# Fitting a minibinder to a Rap1a immunity protein domain

This site poses a problem of mixed chemistry. Its largely helical surface sets methionine, valine and leucine among serines, threonines and charged residues. Covering nonpolar side chains frees them from water, which is favorable, but covering a polar group costs energy unless it finds a new partner. A binder has to manage both in the same small space.

The target is a Rap1a immunity protein domain-containing protein from Rhodobacterales, possibly just one domain of it: MAVTGLAICPQVSLAEGFTGKDFSAWPVESQDSFIQTSVTMAGVVLTQLQPEKSTCIDKWYIGEGRRAERDAYIRETIIAYSNFHPSGTLLAILVEACGSLK

The starting design is a helical minibinder of 82 residues: MEELVKALEELFEKLMESDLSIEEKILKLREIFGELPKAIPDKKERRRFIKAYRKVLEKLVKEGKIPKTFAEDLLKEWKKYQ

Computed backbone of the complex, before any changes:
Amino acid sequence: MAVTGLAICPQVSLAEGFTGKDFSAWPVESQDSFIQTSVTMAGVVLTQLQPEKSTCIDKWYIGEGRRAERDAYIRETIIAYSNFHPSGTLLAILVEACGSLK
Amino acid sequence: MEELVKALEELFEKLMESDLSIEEKILKLREIFGELPKAIPDKKERRRFIKAYRKVLEKLVKEGKIPKTFAEDLLKEWKKYQ
Repeated sequence: MAVTGLAICPQVSLAEGFTGKDFSAWPVESQDSFIQTSVTMAGVVLTQLQPEKSTCIDKWYIGEGRRAERDAYIRETIIAYSNFHPSGTLLAILVEACGSLK
Repeated sequence: MEELVKALEELFEKLMESDLSIEEKILKLREIFGELPKAIPDKKERRRFIKAYRKVLEKLVKEGKIPKTFAEDLLKEWKKYQ
């Protein structure tokens, strides 16, 4: 439950219950990094499991030149769903953009 | 260096082969490959981890296991912390 640099630096010390409210309190740079690495890792995971979804994520997030717009949308949505885990909210956005993951 | 690269490759492969849901795999891979280098306070040690991660990513791209664009995006992010 640290409100210090521990909560920012490793994320490893965060207790369960990480939510959009917690995310909203982070510095913008940390929010951006979370979004970028989470979307990218979704693409990496899906490359072997559902390659067409990985291609879609690549196009949607990286390849259309709308990266800043996508970052803003994801951030605003995570914050708006303040009682939900940001990764769940992010995955819902990817499903909306690229279809069911499976 | 070689041992670290092998350990990271094995971790990636075990994670992809695991019973974890797609969501859990994404979260763990983000923690290990997306966030861990940034959390290392010692500059020399951080550079060593990033170098190993780069080698792993390059190999995975060559093997067709991850797209080049995703690897490049991760490497760009990590340059900020070298």

All structures and outcomes here come from calculation, and none from experiment. Every swap is in the binder, and each variant is built on and compared with the incumbent, the best design so far.

## D73->L

Binder D73, in helix 4, hydrogen-bonds to target Q36 and T40, forms a salt bridge with R67 and touches I62. What happens when leucine replaces it?

The variant is a better predicted binder and becomes the incumbent. L73 gives up those polar bonds and rests against target Y61 and I62. Nonpolar packing here is probably worth more than bonds that must compete with water.

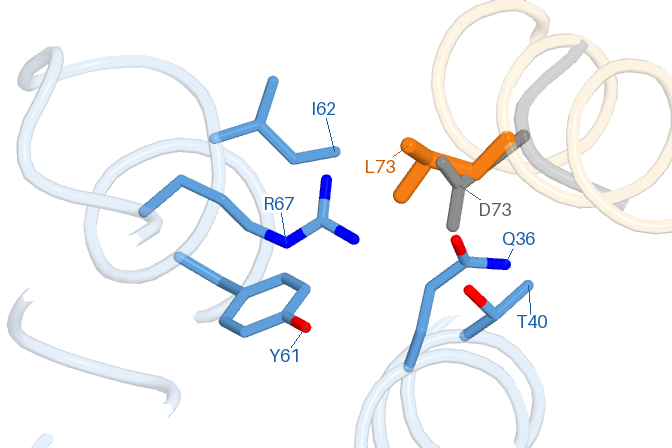
D73->L beside target Q36, T40, Y61, I62 and R67, with the old side chain gray, the new one orange and target residues blue. These views use one predicted model apiece and draw its polar contacts as dashes; the description keeps to bonds found in a majority of the models.

## F70->M and L73->I

In helix 4, F70 lies across target T40, G43, I57, D58 and I62, while L73 meets Y61 and I62. How do methionine and isoleucine compare?

Together they make a poorer predicted binder. M70 loses target I57 and I62, and I73 loses Y61. Thinner coverage of this patch is the likely cause, though either swap could be responsible.

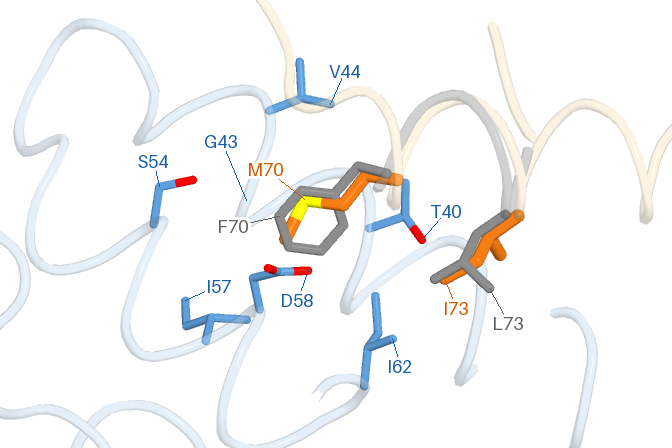
F70->M and L73->I near target T40, G43, I57, D58 and I62.

## R30->F

R30, in helix 2, lies along target F34, T37 and S38. What does an uncharged aromatic ring do here?

This variant is expected to be a weaker binder. F30 reaches only the same neighbors, and binder E23 loses its hydrogen bond to the backbone of target G88. In this pose, the ring seems to find no new surface to make up for that.

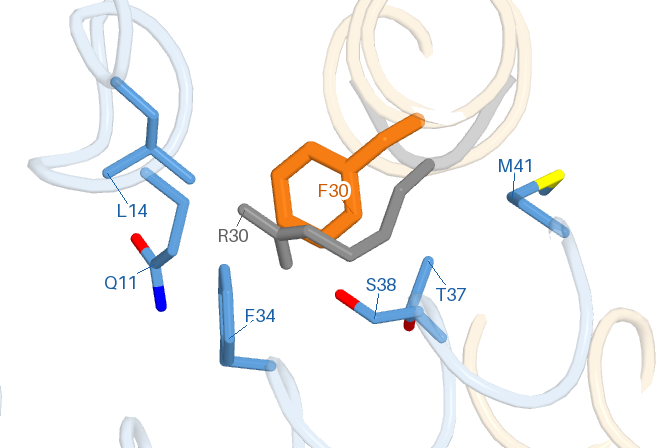
R30->F with target F34, T37, S38 and M41.

## K25->D and F33->M

Also in helix 2, K25 leans on target V45, and F33 just grazes M41. What follows from aspartate and methionine in their places?

The result is a much poorer predicted binder, with no reliable docking arrangement and so no new contacts to read. Aspartate lacks lysine's long hydrocarbon stem and tends to destabilize helices, but losing the phenylalanine may matter as much.

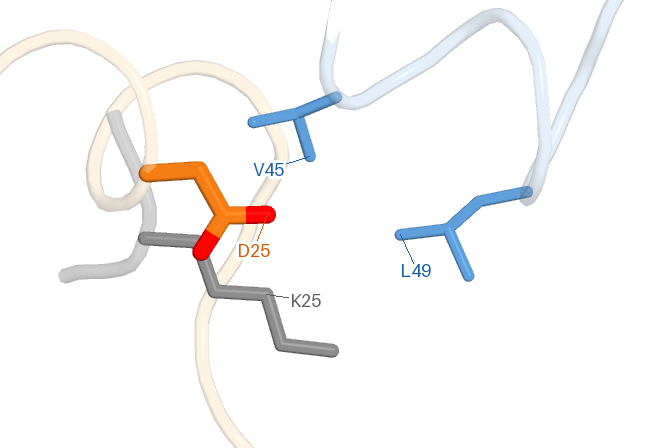
K25->D near target V45 and L49, with the variant overlaid on the earlier design's pose.

## T69->S

T69, in helix 4, touches target D58 and hydrogen-bonds to it. Does its methyl group matter?

The serine variant is an equally good predicted binder, and the incumbent stays. S69 loses the packing but keeps the hydrogen bond, suggesting that the methyl adds little.

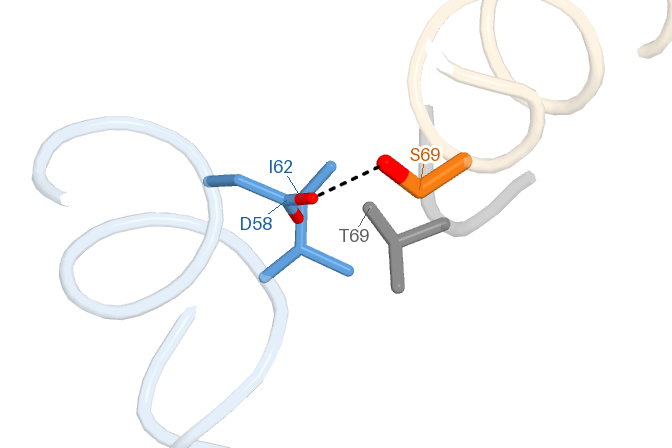
T69->S beside target D58 and I62.

## I26->M and L29->F

In helix 2, I26 covers target M41, A42 and V45, and L29 meets M41. How do a longer chain and a ring fare?

The pair is expected to give a weaker binder. M26 trades target V45 for S87 and L91, while F29 picks up V45. The contacts do not explain the decline, although crowding is possible.

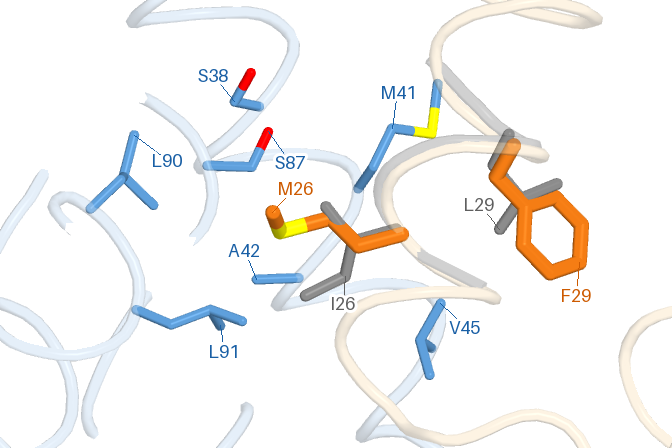
I26->M and L29->F among target M41, A42, V45, S87 and L91.

## L74->Q

L74, in helix 4, sits against target T40 and M41. What if it becomes a polar glutamine?

The variant is neither a better nor a poorer predicted binder, and it is set aside. Q74 keeps target M41 but leaves T40, while binder E77 gains a hydrogen bond to target Q36. These changes may offset each other.

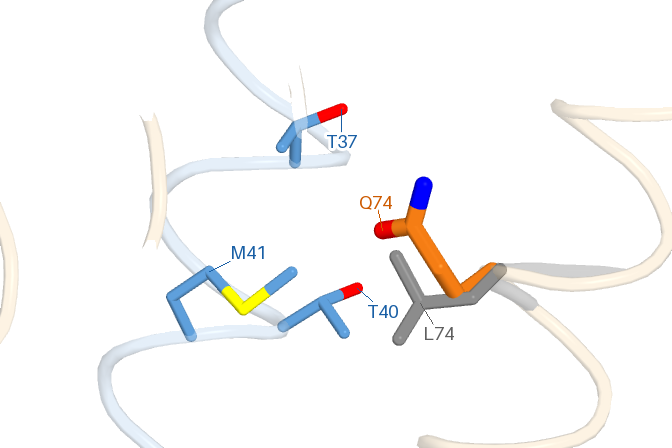
L74->Q with target T37, T40 and M41.

## L27->M and L74->Q

L27, in helix 2, touches target H85 and S87, and L74 still meets T40 and M41. What does methionine at 27 do alongside glutamine at 74?

This combination is expected to be a stronger binder, and both swaps enter the incumbent. M27 keeps the leucine's partners, and Q74 again holds only target M41. Since Q74 alone changes little, the gain probably comes from M27 or from the pairing. Methionine's flexibility may ease the fit, but the contacts offer no clear reason.

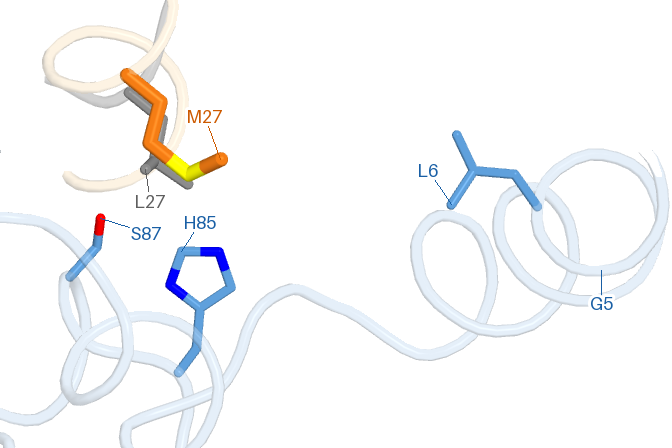
L27->M beside target H85 and S87.

## I22->V and I26->Q

In helix 2, I22 touches target L101 and K102, while I26 now spans S38, M41, A42, V45 and L91. How do valine at 22 and glutamine at 26 perform?

A far weaker binder is expected, and the model finds no dependable placement for it. A polar amide in the mostly nonpolar surroundings of position 26 is a plausible culprit, though V22 is not tested separately.

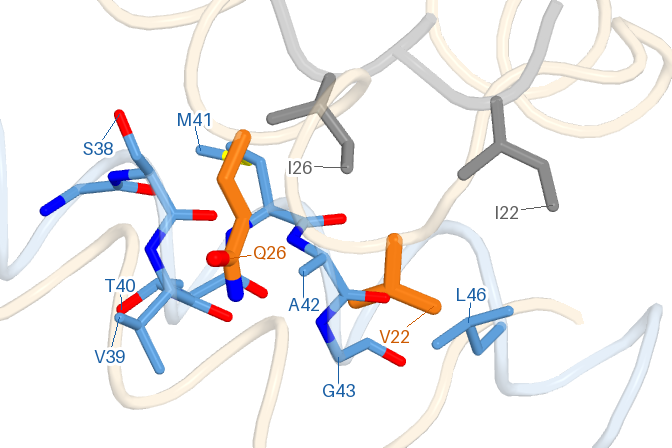
I22->V and I26->Q near target S38, M41, A42 and L46, with the variant overlaid on the earlier design's pose.

## I26->L and R30->Y

I26 has those same partners, and R30 lies against target F34 and T37. What do leucine and tyrosine bring?

They yield a poorer predicted binder. L26 loses target V45, and Y30 reaches nothing beyond arginine's neighbors. As with M26, leaving V45 may contribute, but the two swaps cannot be separated.

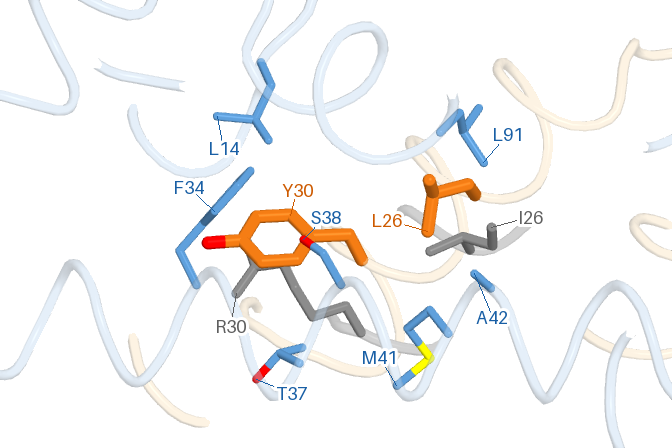
I26->L and R30->Y with target F34, T37, M41, A42 and L91.

## R30->F with M27 and Q74 present

R30 still rests on target F34 and T37. How does phenylalanine fare now that the incumbent carries M27 and Q74?

Here it gives a better predicted binder and is carried forward. The binder shifts, and F30 settles among target S38, M41, A42, S87, L90 and L91. In helix 1, binder F12 gains target M41, and binder M16 gains target Q48 and L49. The ring probably pays off because it now reaches a largely nonpolar pocket that it misses in the earlier background.

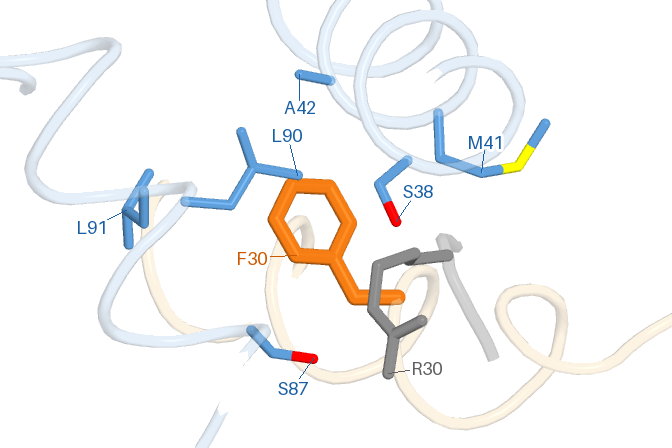
R30->F among target S38, M41, A42, S87, L90 and L91, with the old binder overlaid on the new pose.

## F49->Y and Y81->N

Binder F49, in helix 3, makes no consistent contact with the target, while Y81, at the end of helix 4, lies on target S33. What comes of tyrosine and asparagine?

The variant is expected to be a much weaker binder. Y49 remains off the interface, N81 only brushes target E29, and binder E35 and K38 both leave target W26. The loss of Y81's ring may loosen this edge, or Y49 may disturb the binder's own core.

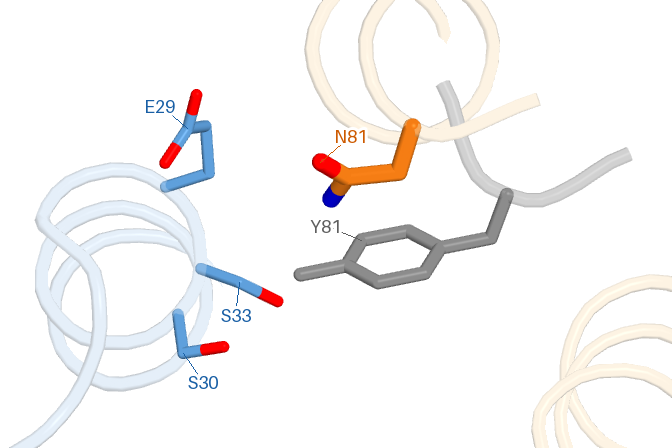
Y81->N near target E29, S30 and S33.

## P67->S

P67, in the loop before helix 4, rests on target T47. What does serine do in its place?

This single swap makes a far poorer predicted binder. S67 scarcely reaches target T47 and D58, and in helix 3, binder Y53 and L60 lose target M41 and V44, respectively. Proline's rigid ring probably holds the loop in a shape that also positions the neighboring helices.

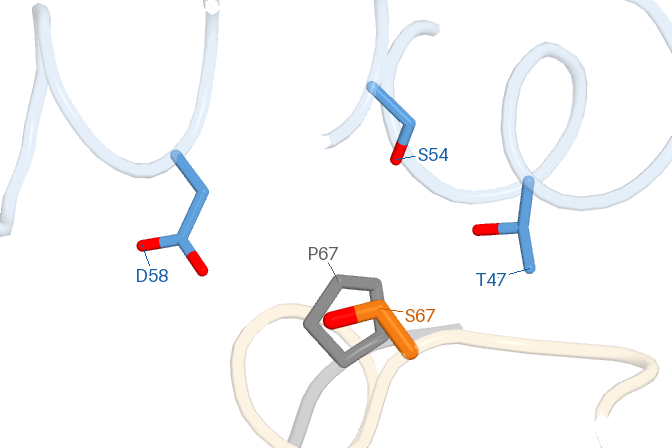
P67->S with target T47, S54 and D58.

## F30->H

F30 occupies the pocket lined by target S38, M41, A42, S87, L90 and L91. How does histidine's smaller, polar ring compare?

A weaker binder is expected. The pose changes, leaving H30 against target F34, T37, S38 and M41, away from the leucines. Binder F12 also loses target M41. Histidine is probably too polar for the pocket.

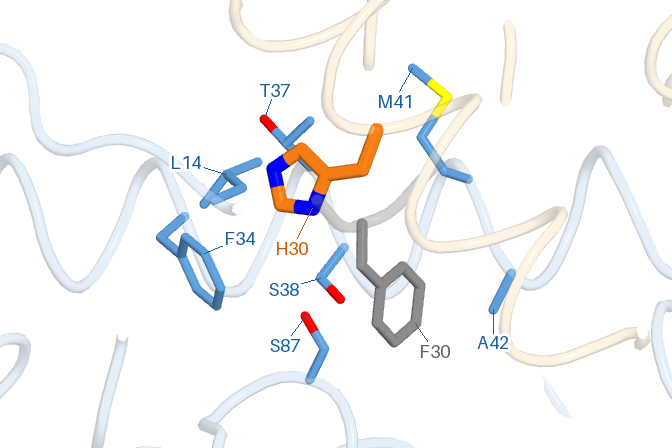
F30->H with target F34, T37, S38, M41, A42 and S87.

## F30->Q

What if F30, in that same pocket, gives way to a flexible glutamine?

This too is a poorer predicted binder. The binder moves, and Q30 lies along target F34, T37 and S38, much as arginine does. The amide likely favors this outer position, where it can stay hydrated.

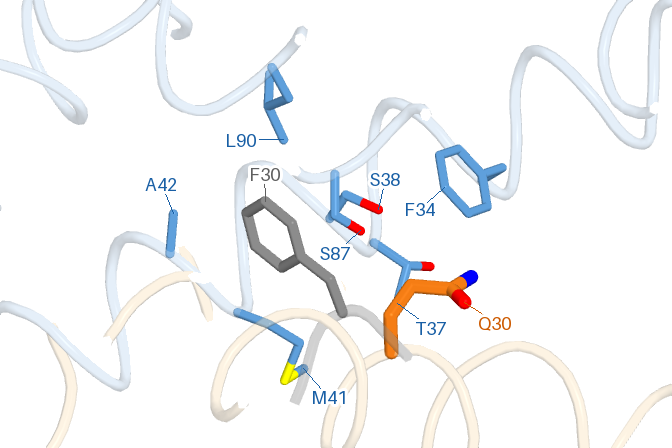
F30->Q with target F34, T37, S38, M41, S87 and L90.

## M27->L and F30->E

M27 touches target S87, G88 and L91, next to the pocket holding F30. How do leucine at 27 and glutamate at 30 fare?

The outcome is a much poorer predicted binder. In a shifted pose, L27 keeps only target S87. E30 touches target S38 and M41 and hydrogen-bonds to S87, but misses L90 and L91. That bond is unlikely to repay partly burying a charge, and the loss of M27 may add to the cost.

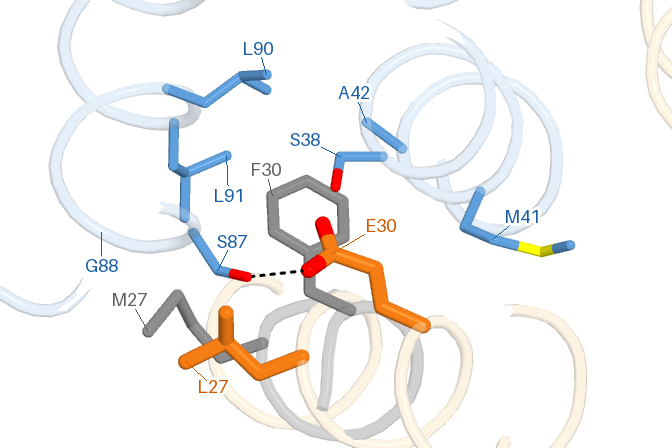
M27->L and F30->E among target S38, M41, S87, G88, L90 and L91.

## F33->Q

Binder F33, in helix 2, touches only target M41. What happens with glutamine there?

The variant is expected to be a far weaker binder. Q33 hydrogen-bonds to target T37 and S38 but leaves M41, as does binder F12. The new bonds apparently cannot replace nonpolar cover for M41. The ring may also brace the binder's fold, which would fit the earlier result with M33.

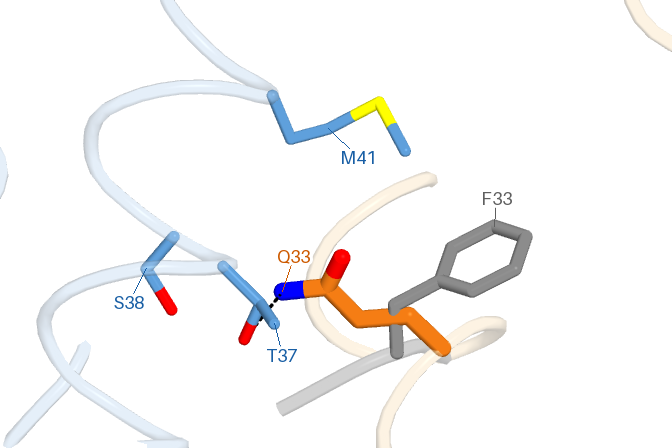
F33->Q beside target T37, S38 and M41.

## K38->Y and I66->V

Both binder residues sit in loops, K38 against target W26 and S30, and I66 against V44. What do tyrosine and valine change?

Together they give a poorer predicted binder. Y38 keeps lysine's partners and adds a hydrogen bond to target S33, and V66 still meets V44. The cost may lie elsewhere, since binder K25 loses target V45 and L49 and binder I26 loses target L91. Neither swap can be singled out.

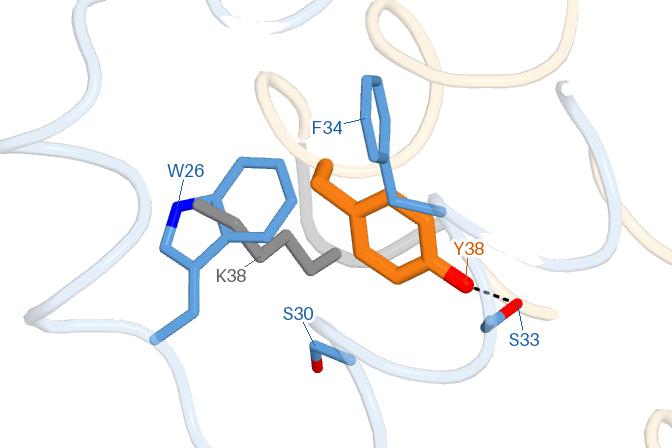
K38->Y near target W26, S30, S33 and F34, with the old binder overlaid on the new pose.

## I26->V and T69->S

I26 now touches target A42, V45, L46 and L91, and T69 hydrogen-bonds to D58. What is the effect of trimming a methyl group from each?

The variant is expected to be a stronger binder, and both swaps are kept. V26 retains target A42 and V45, S69 keeps its bond to D58, and binder I22 gains a backbone-to-backbone hydrogen bond with target K102. Because S69 alone is neutral in an earlier background, V26 is the likelier cause. Its smaller size may let helix 2 seat more comfortably.

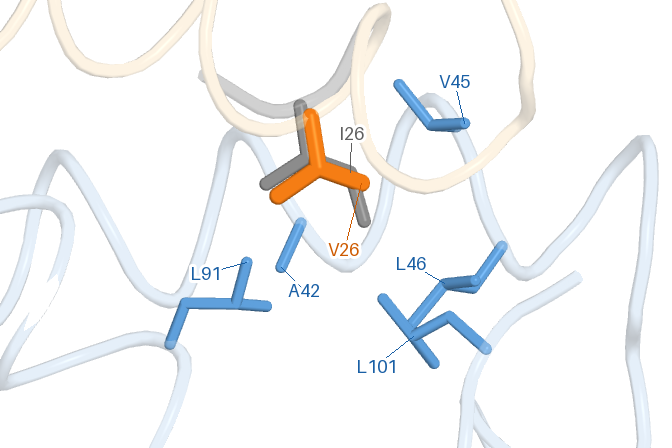
I26->V among target A42, V45, L46, L91 and L101.

## The resulting design

This last incumbent is the best overall and a far better predicted binder than the start, with a confidently modelled interface. It carries I26->V, L27->M, R30->F, T69->S, D73->L and L74->Q.

Its sequence is: MEELVKALEELFEKLMESDLSIEEKVMKLFEIFGELPKAIPDKKERRRFIKAYRKVLEKLVKEGKIPKSFAELQLKEWKKYQ

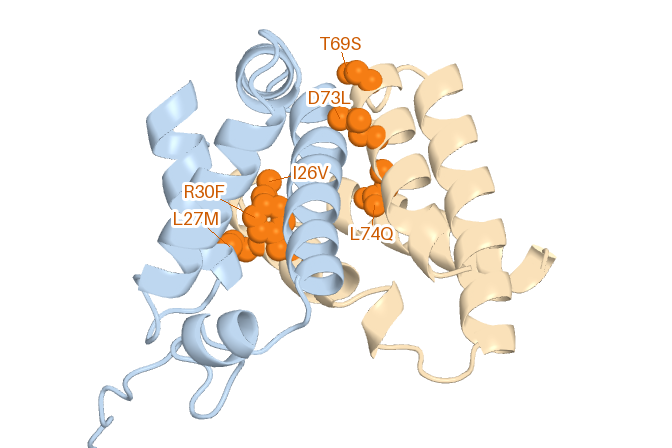
The final complex, with the target pale blue, the binder pale orange and the side chains that differ from the start shown as orange spheres.

## What this target wants from a binder

The predictions favor nonpolar cover over target M41, A42, V44 and V45, supplied largely by binder F12, M16, V26, L29 and F33. Position 26 does best with compact valine, while variants with methionine, leucine or glutamine there all decline, though each carries a second swap. Position 30 favors phenylalanine, provided it can reach target L90 and L91, as it does with M27 and Q74 present.

Along helix 4, the predictions favor F70 and L73 around target I62, with a rigid P67 in the preceding loop. Polar side chains suit the flanks: serine or threonine at 69 bonds to target D58, and in the final model Q74 bonds to target Q36 and T37. Binder K25 and Y81 seem worth keeping, although neither is tested alone.

The predictions argue against polar or charged replacements for F30 and F33, even those that add hydrogen bonds, and against loosening the loop at 67. They also favor judging each swap in context, since the same side chain can help or hurt depending on its neighbors and the pose they allow.